Mutating a minibinder against a Bacillota sugar phosphotransferase

A cysteine at the head of a glycine-rich loop marks the binding site on the target, a protein-N(Pi)-phosphohistidine--sugar phosphotransferase from Bacillota. The site also takes in an asparagine-bearing loop and a largely hydrophobic helical stretch. All structures and effects on binding described here are computed predictions, not measurements.

The target sequence, possibly one domain of the protein: MAKRVRIIVACGSGVATSTLASQDVISVAEEYGVDYTLNKCSMVQLPSMSQTADLVLTTNNYKGDLDTPHMSVMGFVTGIGKDKLRQTLGDKLVEIANS

The starting minibinder, 94 residues long: SSLEDLTEEDLEELVESAKEDIKKGNADEFFEWLRENAEGHRELALAIIARAAVEMGAEDEEEALELAEEGADDEEKFEEVMDRFSEKIKDAAS

The binder meets the target mainly through helices 3 and 4, with further contact from helix 1. Each step mutates the parent, meaning the best design so far, and mutations carry forward only when a variant becomes the new parent.

Step 1 is E8M+A47M. Binder Glu8, in helix 1, forms a salt bridge with target Lys82 but lies near the like-charged Asp24, while binder Ala47, in helix 3, rests against target Val77 and Thr78. The variant is predicted to be a far weaker binder than the parent. No reliable bound arrangement emerges; methionine may crowd position 47, but the two effects cannot be separated.

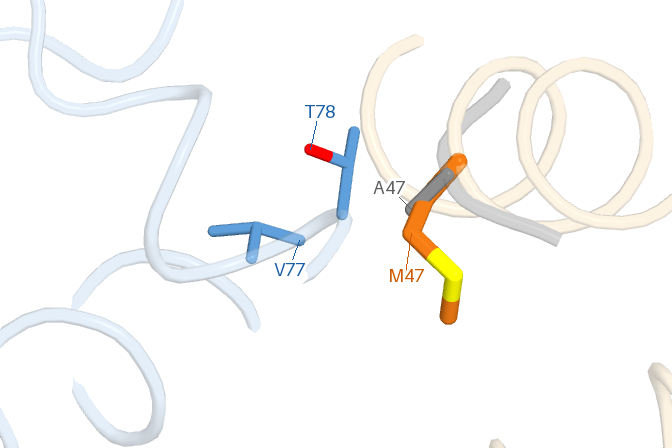
Binder A47M beside target Val77 and Thr78, with the old side chain gray, the new one orange and target residues blue. Only one of the repeated predictions is pictured each time, with dashes for its possible hydrogen bonds; some don't hold up in repeat predictions, and the text doesn't count them.

Step 2 is L6F+L11A. Binder Leu6, in the opening loop, grazes target Leu20, and binder Leu11, in helix 1, grazes target Val77. Introducing the pair gives a decline in predicted binding. Phe6 settles against target Ala16 and binder Arg51 gains hydrogen bonds to the target backbone, but binder Glu8 leaves both charged neighbours, losing its salt bridge. Helix 1 may have shifted.

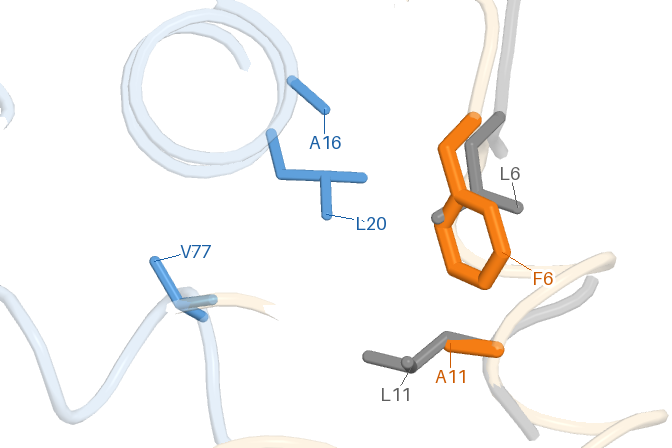
L6F+L11A with target Ala16, Leu20 and Val77.

Step 3, E8T+A68K, changes the glutamate paired with target Lys82 and a helix 4 alanine that lies against target Met74. If both are introduced, the computed verdict is severe impairment. The binder cannot be placed with confidence. A long, charged lysine plausibly suits the methionine surface poorly, though losing the salt bridge may also matter.

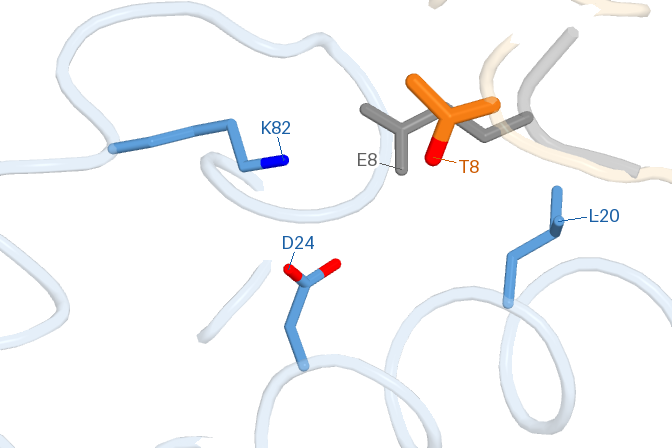
E8T, overlaid on the parent's pose, with target Leu20, Asp24 and Lys82.

Step 4, E8R, reverses the binder's charge next to target Asp24 and Lys82. Once it is made, the binder is expected to grip more tightly than the parent, and it becomes the new parent. Arg8 forms a salt bridge with target Asp24 and hydrogen-bonds to the backbone of Phe76 and Val77, while binder Arg51 gains a bond to the backbone of target Thr78. Arginine can donate to carbonyls as glutamate cannot, and these gains apparently outweigh repulsion from Lys82.

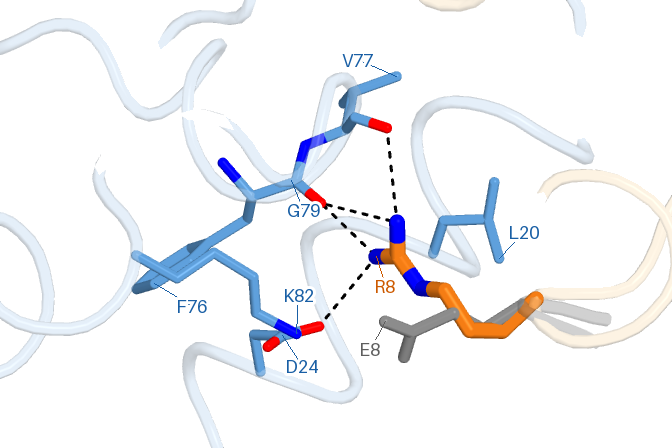
E8R with target Asp24, Phe76, Val77 and Lys82.

Step 5 is L65F+D73L, both in helix 4. Binder Leu65 covers target Met74 and Gly75, and binder Asp73 hydrogen-bonds to the backbone of target Asn61. The variant is predicted to underperform the parent by a wide margin. Its placement is uncertain; leucine cannot keep the side-chain hydrogen bond, and phenylalanine may be too bulky.

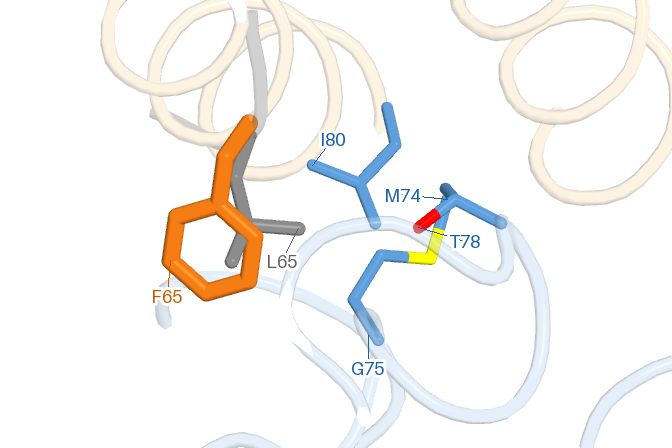
L65F with target Met74, Gly75, Thr78 and Ile80.

Step 6, R8H+E61Y, replaces the arginine bonded to target Asp24, Phe76 and Val77, and a helix 4 glutamate that leans on target Ile80. This variant is modelled as a much weaker binder than the parent. There is no dependable complex to inspect. Histidine, shorter and mostly neutral, probably cannot reproduce the arginine's bonds, but the tyrosine may share the blame.

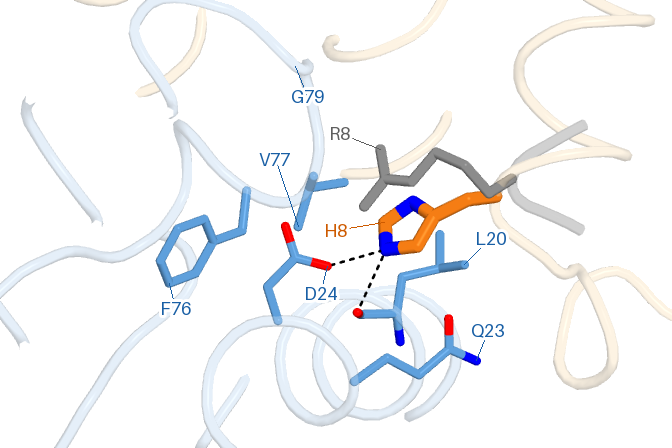
R8H with target Asp24, Phe76 and Val77.

Step 7 is E69Y. Binder Glu69, in helix 4, hydrogen-bonds to target Ser72, lies against Asn61 and Met74, and shares a backbone hydrogen bond with Asn61. Introducing tyrosine brings a steep decline in predicted binding. Tyr69 bonds to target Thr58 and the Asn60 backbone and packs along that loop, but the Met74 contact and the backbone bond to Asn61 disappear. The ring seems to fit only by abandoning the original arrangement.

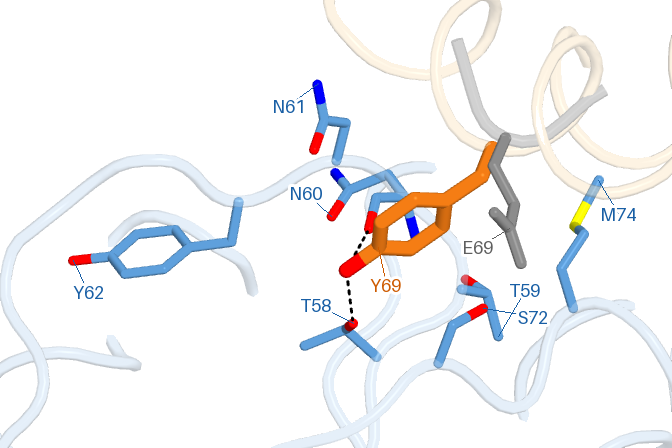
E69Y with target Thr58, Asn60, Asn61, Ser72 and Met74.

Step 8 is A72Y+K77Q. Binder Ala72, in helix 4, sits against target Asn60, while binder Lys77, in helix 5, has no lasting target contact. With both introduced, the predicted verdict is heavy impairment. No trustworthy pose results. Crowding of Asn60 by tyrosine is plausible, although neither mutation is tested alone.

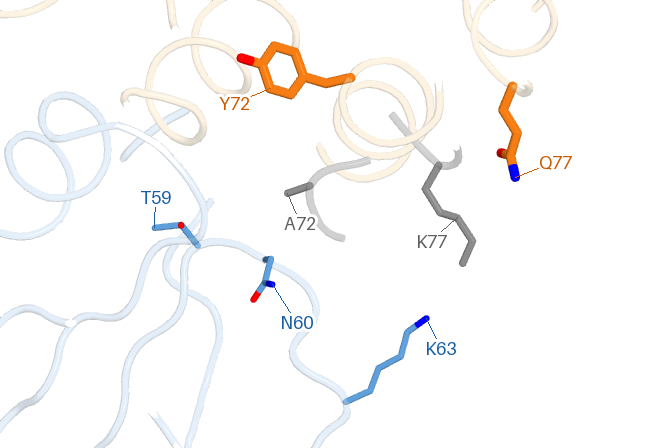
A72Y+K77Q, overlaid on the parent's pose, with target Thr59, Asn60 and Lys63.

Step 9, E69Q+E70Y, alters the glutamate that contacts target Asn61, Ser72 and Met74, and its neighbour, which only brushes Asn61. Once these are made, the binder is expected to hold the target more loosely than the parent does. Gln69 keeps the Ser72 bond and Met74 packing but loses the backbone bond to Asn61, and Tyr70 finds no stable partner. A poorer hold on the asparagine loop may be responsible.

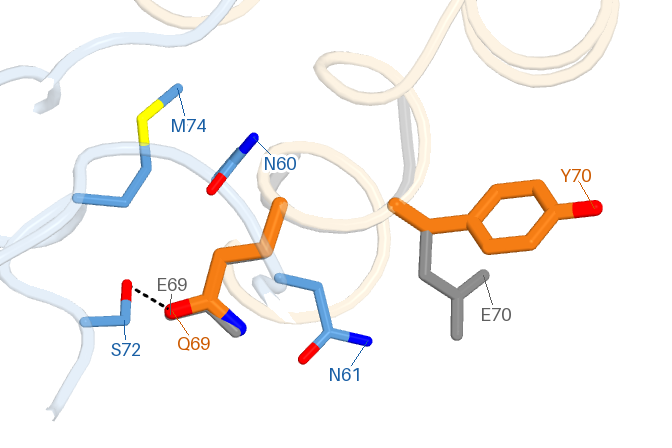
E69Q+E70Y with target Asn60, Asn61, Ser72 and Met74.

Step 10 is E4I+A47N. Binder Glu4, in the opening loop, skims target Ala16, and binder Ala47 nestles against target Val77 and Thr78. The variant falls far short of the parent in predicted binding. Its position on the target is unresolved. A larger, polar asparagine may fit badly against valine, though its effect is not isolated.

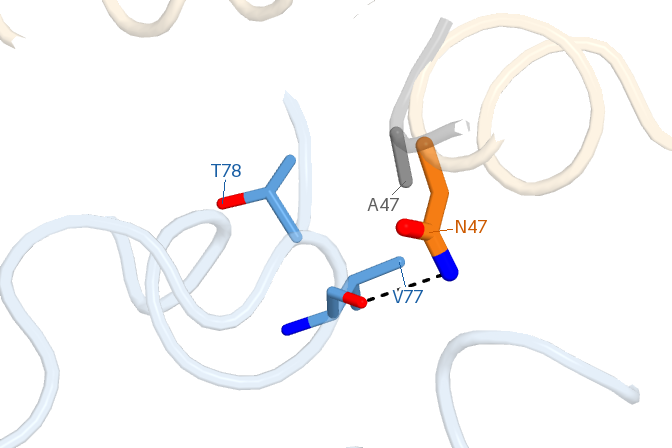
A47N with target Val77 and Thr78.

Step 11 is S2P+E70D. Binder Ser2, near the N-terminus, makes no consistent target contact, and binder Glu70 lightly touches target Asn61. The variant is predicted to be a stronger binder than the parent, and both mutations carry forward. Asp70 hydrogen-bonds to Asn61, and binder Asp73 now packs against that residue too. The shorter acid probably positions its carboxylate better, although Pro2, still off the interface, could contribute indirectly.

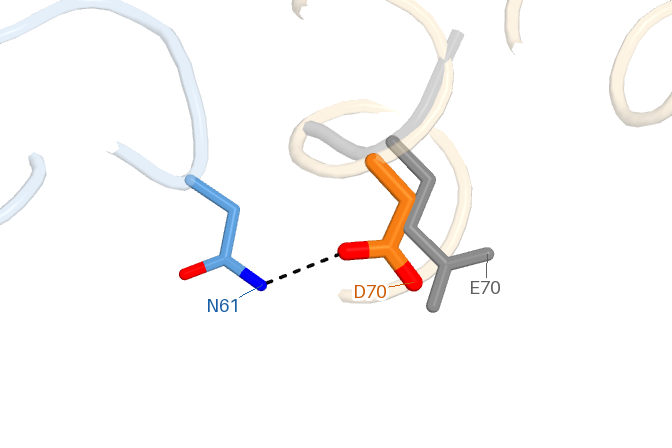
E70D with target Asn61.

Step 12, R51K, changes the helix 3 arginine that hydrogen-bonds to the backbone of target Thr78. Introducing it gives essentially no shift in predicted binding, and the parent stays. Lys51 bonds to the backbone of target Gly79 instead, suggesting that either long, positive donor serves here.

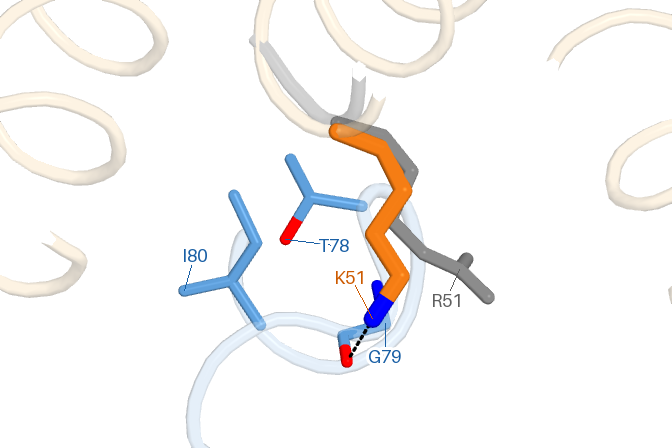
R51K with target Thr78, Gly79 and Ile80.

Step 13 is E43K. Binder Glu43, in helix 3, hydrogen-bonds to the backbone of target Gly12 and Ser13, just after Cys11, and to the side chains of Ser13 and Thr59, and it also touches Thr17. If lysine is introduced, the computed verdict is major impairment. Lys43 still bonds to Thr59 but loses the glycine-rich loop, and binder Ala68 loses target Met74. Such loops commonly cradle anions with their backbone amides, so a positive charge is probably mismatched.

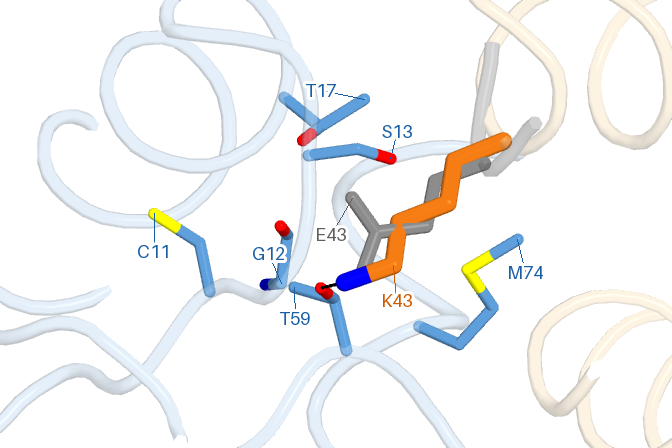
E43K with target Cys11, Gly12, Ser13, Thr17 and Thr59.

Step 14, E43N+A47P, replaces that same loop-binding glutamate and the alanine facing target Val77 and Thr78. Once both are made, the modelled grip is far looser than the parent's. Asn43 keeps bonds to target Ser13 but loses Gly12 and Thr59. Pro47 retains the alanine's contacts, while binder Arg8 loses its bond to target Val77. Asparagine probably lacks the reach and charge needed, and proline may distort helix 3.

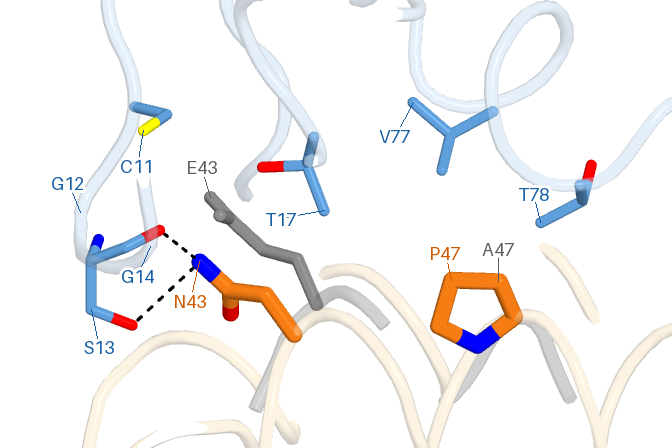
E43N+A47P with target Gly12, Ser13, Thr17, Val77 and Thr78.

Step 15 is R8L+E61S. In the current parent, Arg8 lies against target Leu20 and bonds to the backbone of Phe76 and Val77, and binder Glu61 rests on target Ile80. The variant is predicted to underperform the parent. Leu8 keeps only the Leu20 contact, Ser61 scarcely reaches Ile80, and binder Arg51 loses its bond to target Thr78. Lost hydrogen bonds and thinner packing could both contribute.

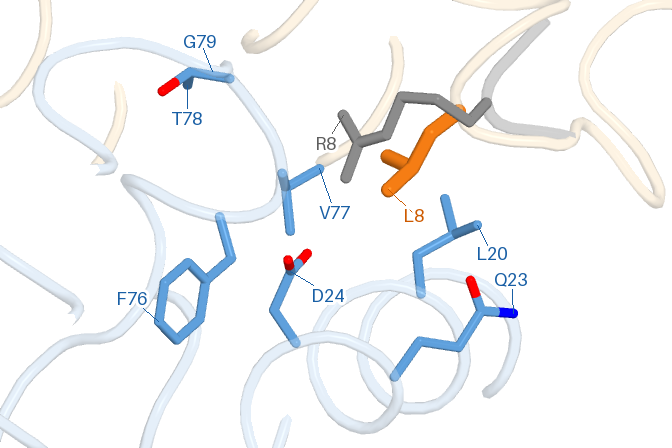
R8L with target Leu20, Asp24, Phe76 and Val77.

Step 16, R51A, truncates the arginine bonded to the backbone of target Thr78. The variant is computed to be a weaker binder than the parent. Ala51 makes only glancing contact with target Thr78 and Ile80, and binder Asp73 stops packing against target Asn61. Together with the lysine result, this suggests that position 51 benefits from a donor long enough to reach the target backbone.

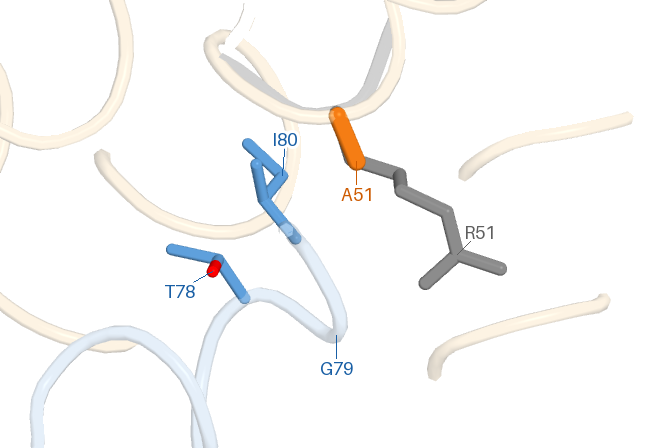
R51A with target Thr78, Gly79 and Ile80.

Step 17, E43K+L44K, mutates the glutamate bonded to target Gly12, Ser13 and Thr59, and the adjacent leucine, which skirts target Ala16, Thr17, Leu20 and Val77. Introducing both produces a sharp decline in predicted binding. No credible bound pose remains. E43K alone is already very damaging, so the effect of Lys44 is unclear.

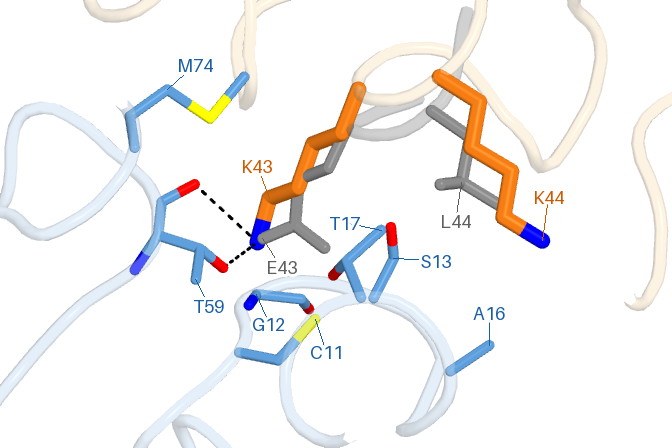
E43K+L44K with target Gly12, Ser13, Ala16, Thr17 and Thr59.

Step 18 is R42E+A47M, both in helix 3. Binder Arg42 just reaches target Ser13, and binder Ala47 abuts target Val77 and Thr78. If the pair is introduced, the predicted verdict is strong impairment. Glu42 bonds to Ser13 and Met47 keeps the alanine's partners, so the contacts do not explain the loss. Every replacement of Ala47 accompanies a large drop, hinting at limited room, but each comes with a second mutation.

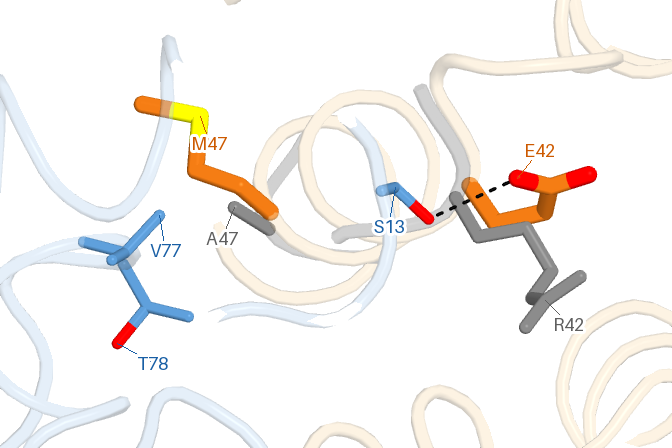
R42E+A47M with target Ser13, Val77 and Thr78.

Step 19, D73N, neutralises the helix 4 aspartate that lies against target Asn61 and bonds to its backbone. Once it is made, the binder is expected to grip more tightly than the parent, and the mutation is kept. Asn73 preserves those contacts and adds a hydrogen bond to target Asn60, which binder Glu69 now also touches. An amide both donates and accepts hydrogen bonds, which probably suits this loop.

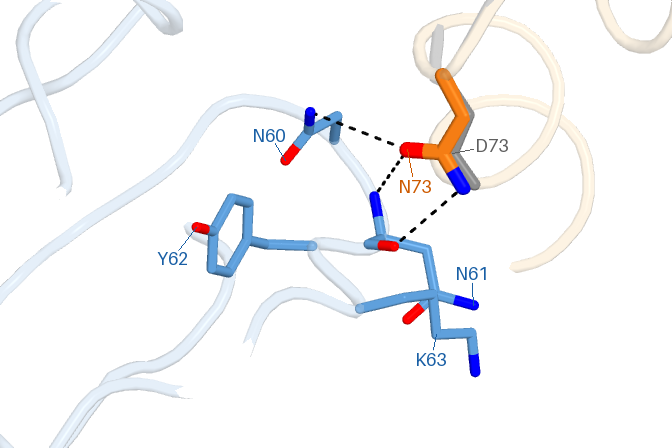
D73N with target Asn60, Asn61, Tyr62 and Lys63.

The best design overall carries S2P+E8R+E70D+D73N. It is predicted to bind far better than the starting design, and its interface is modelled with confidence.

Its sequence: SPLEDLTREDLEELVESAKEDIKKGNADEFFEWLRENAEGHRELALAIIARAAVEMGAEDEEEALELAEDGANDEEKFEEVMDRFSEKIKDAAS

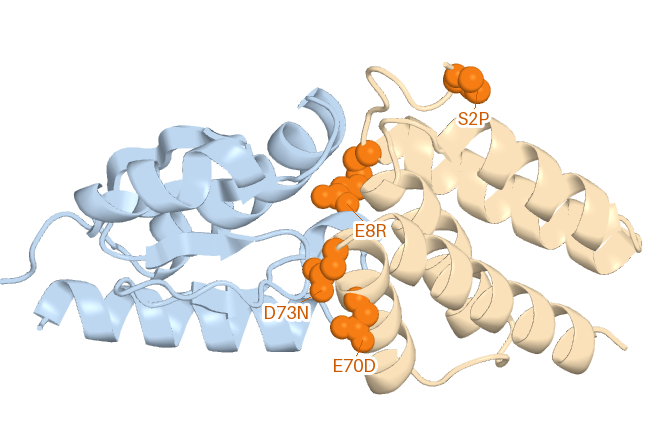
The final complex, with the target pale blue, the binder pale orange and side chains that differ from the start as orange spheres.

The predictions favor a binder that matches the target's polar groups closely. Binder position 43 suits glutamate, which reaches the glycine-rich loop and target Thr59. Position 8 suits arginine, which engages target Asp24 and the backbone of Phe76 and Val77, and position 51 takes either arginine or lysine as a donor to the target backbone. Along helix 4, binder Glu69, Asp70 and Asn73 supply hydrogen bonds to target Asn60, Asn61 and Ser72.

Between these sites, the favored design keeps alanine at binder positions 47, 68 and 72, facing target Val77 and Thr78, Met74, and Asn60 respectively, while binder Val54, Glu61 and Leu65 cover target Ile80. The case for small residues rests on paired mutations and is therefore less certain. The predictions argue most directly against lysine at 43, tyrosine at 69 and alanine at 51, and they suggest avoiding larger side chains wherever an alanine already meets the target.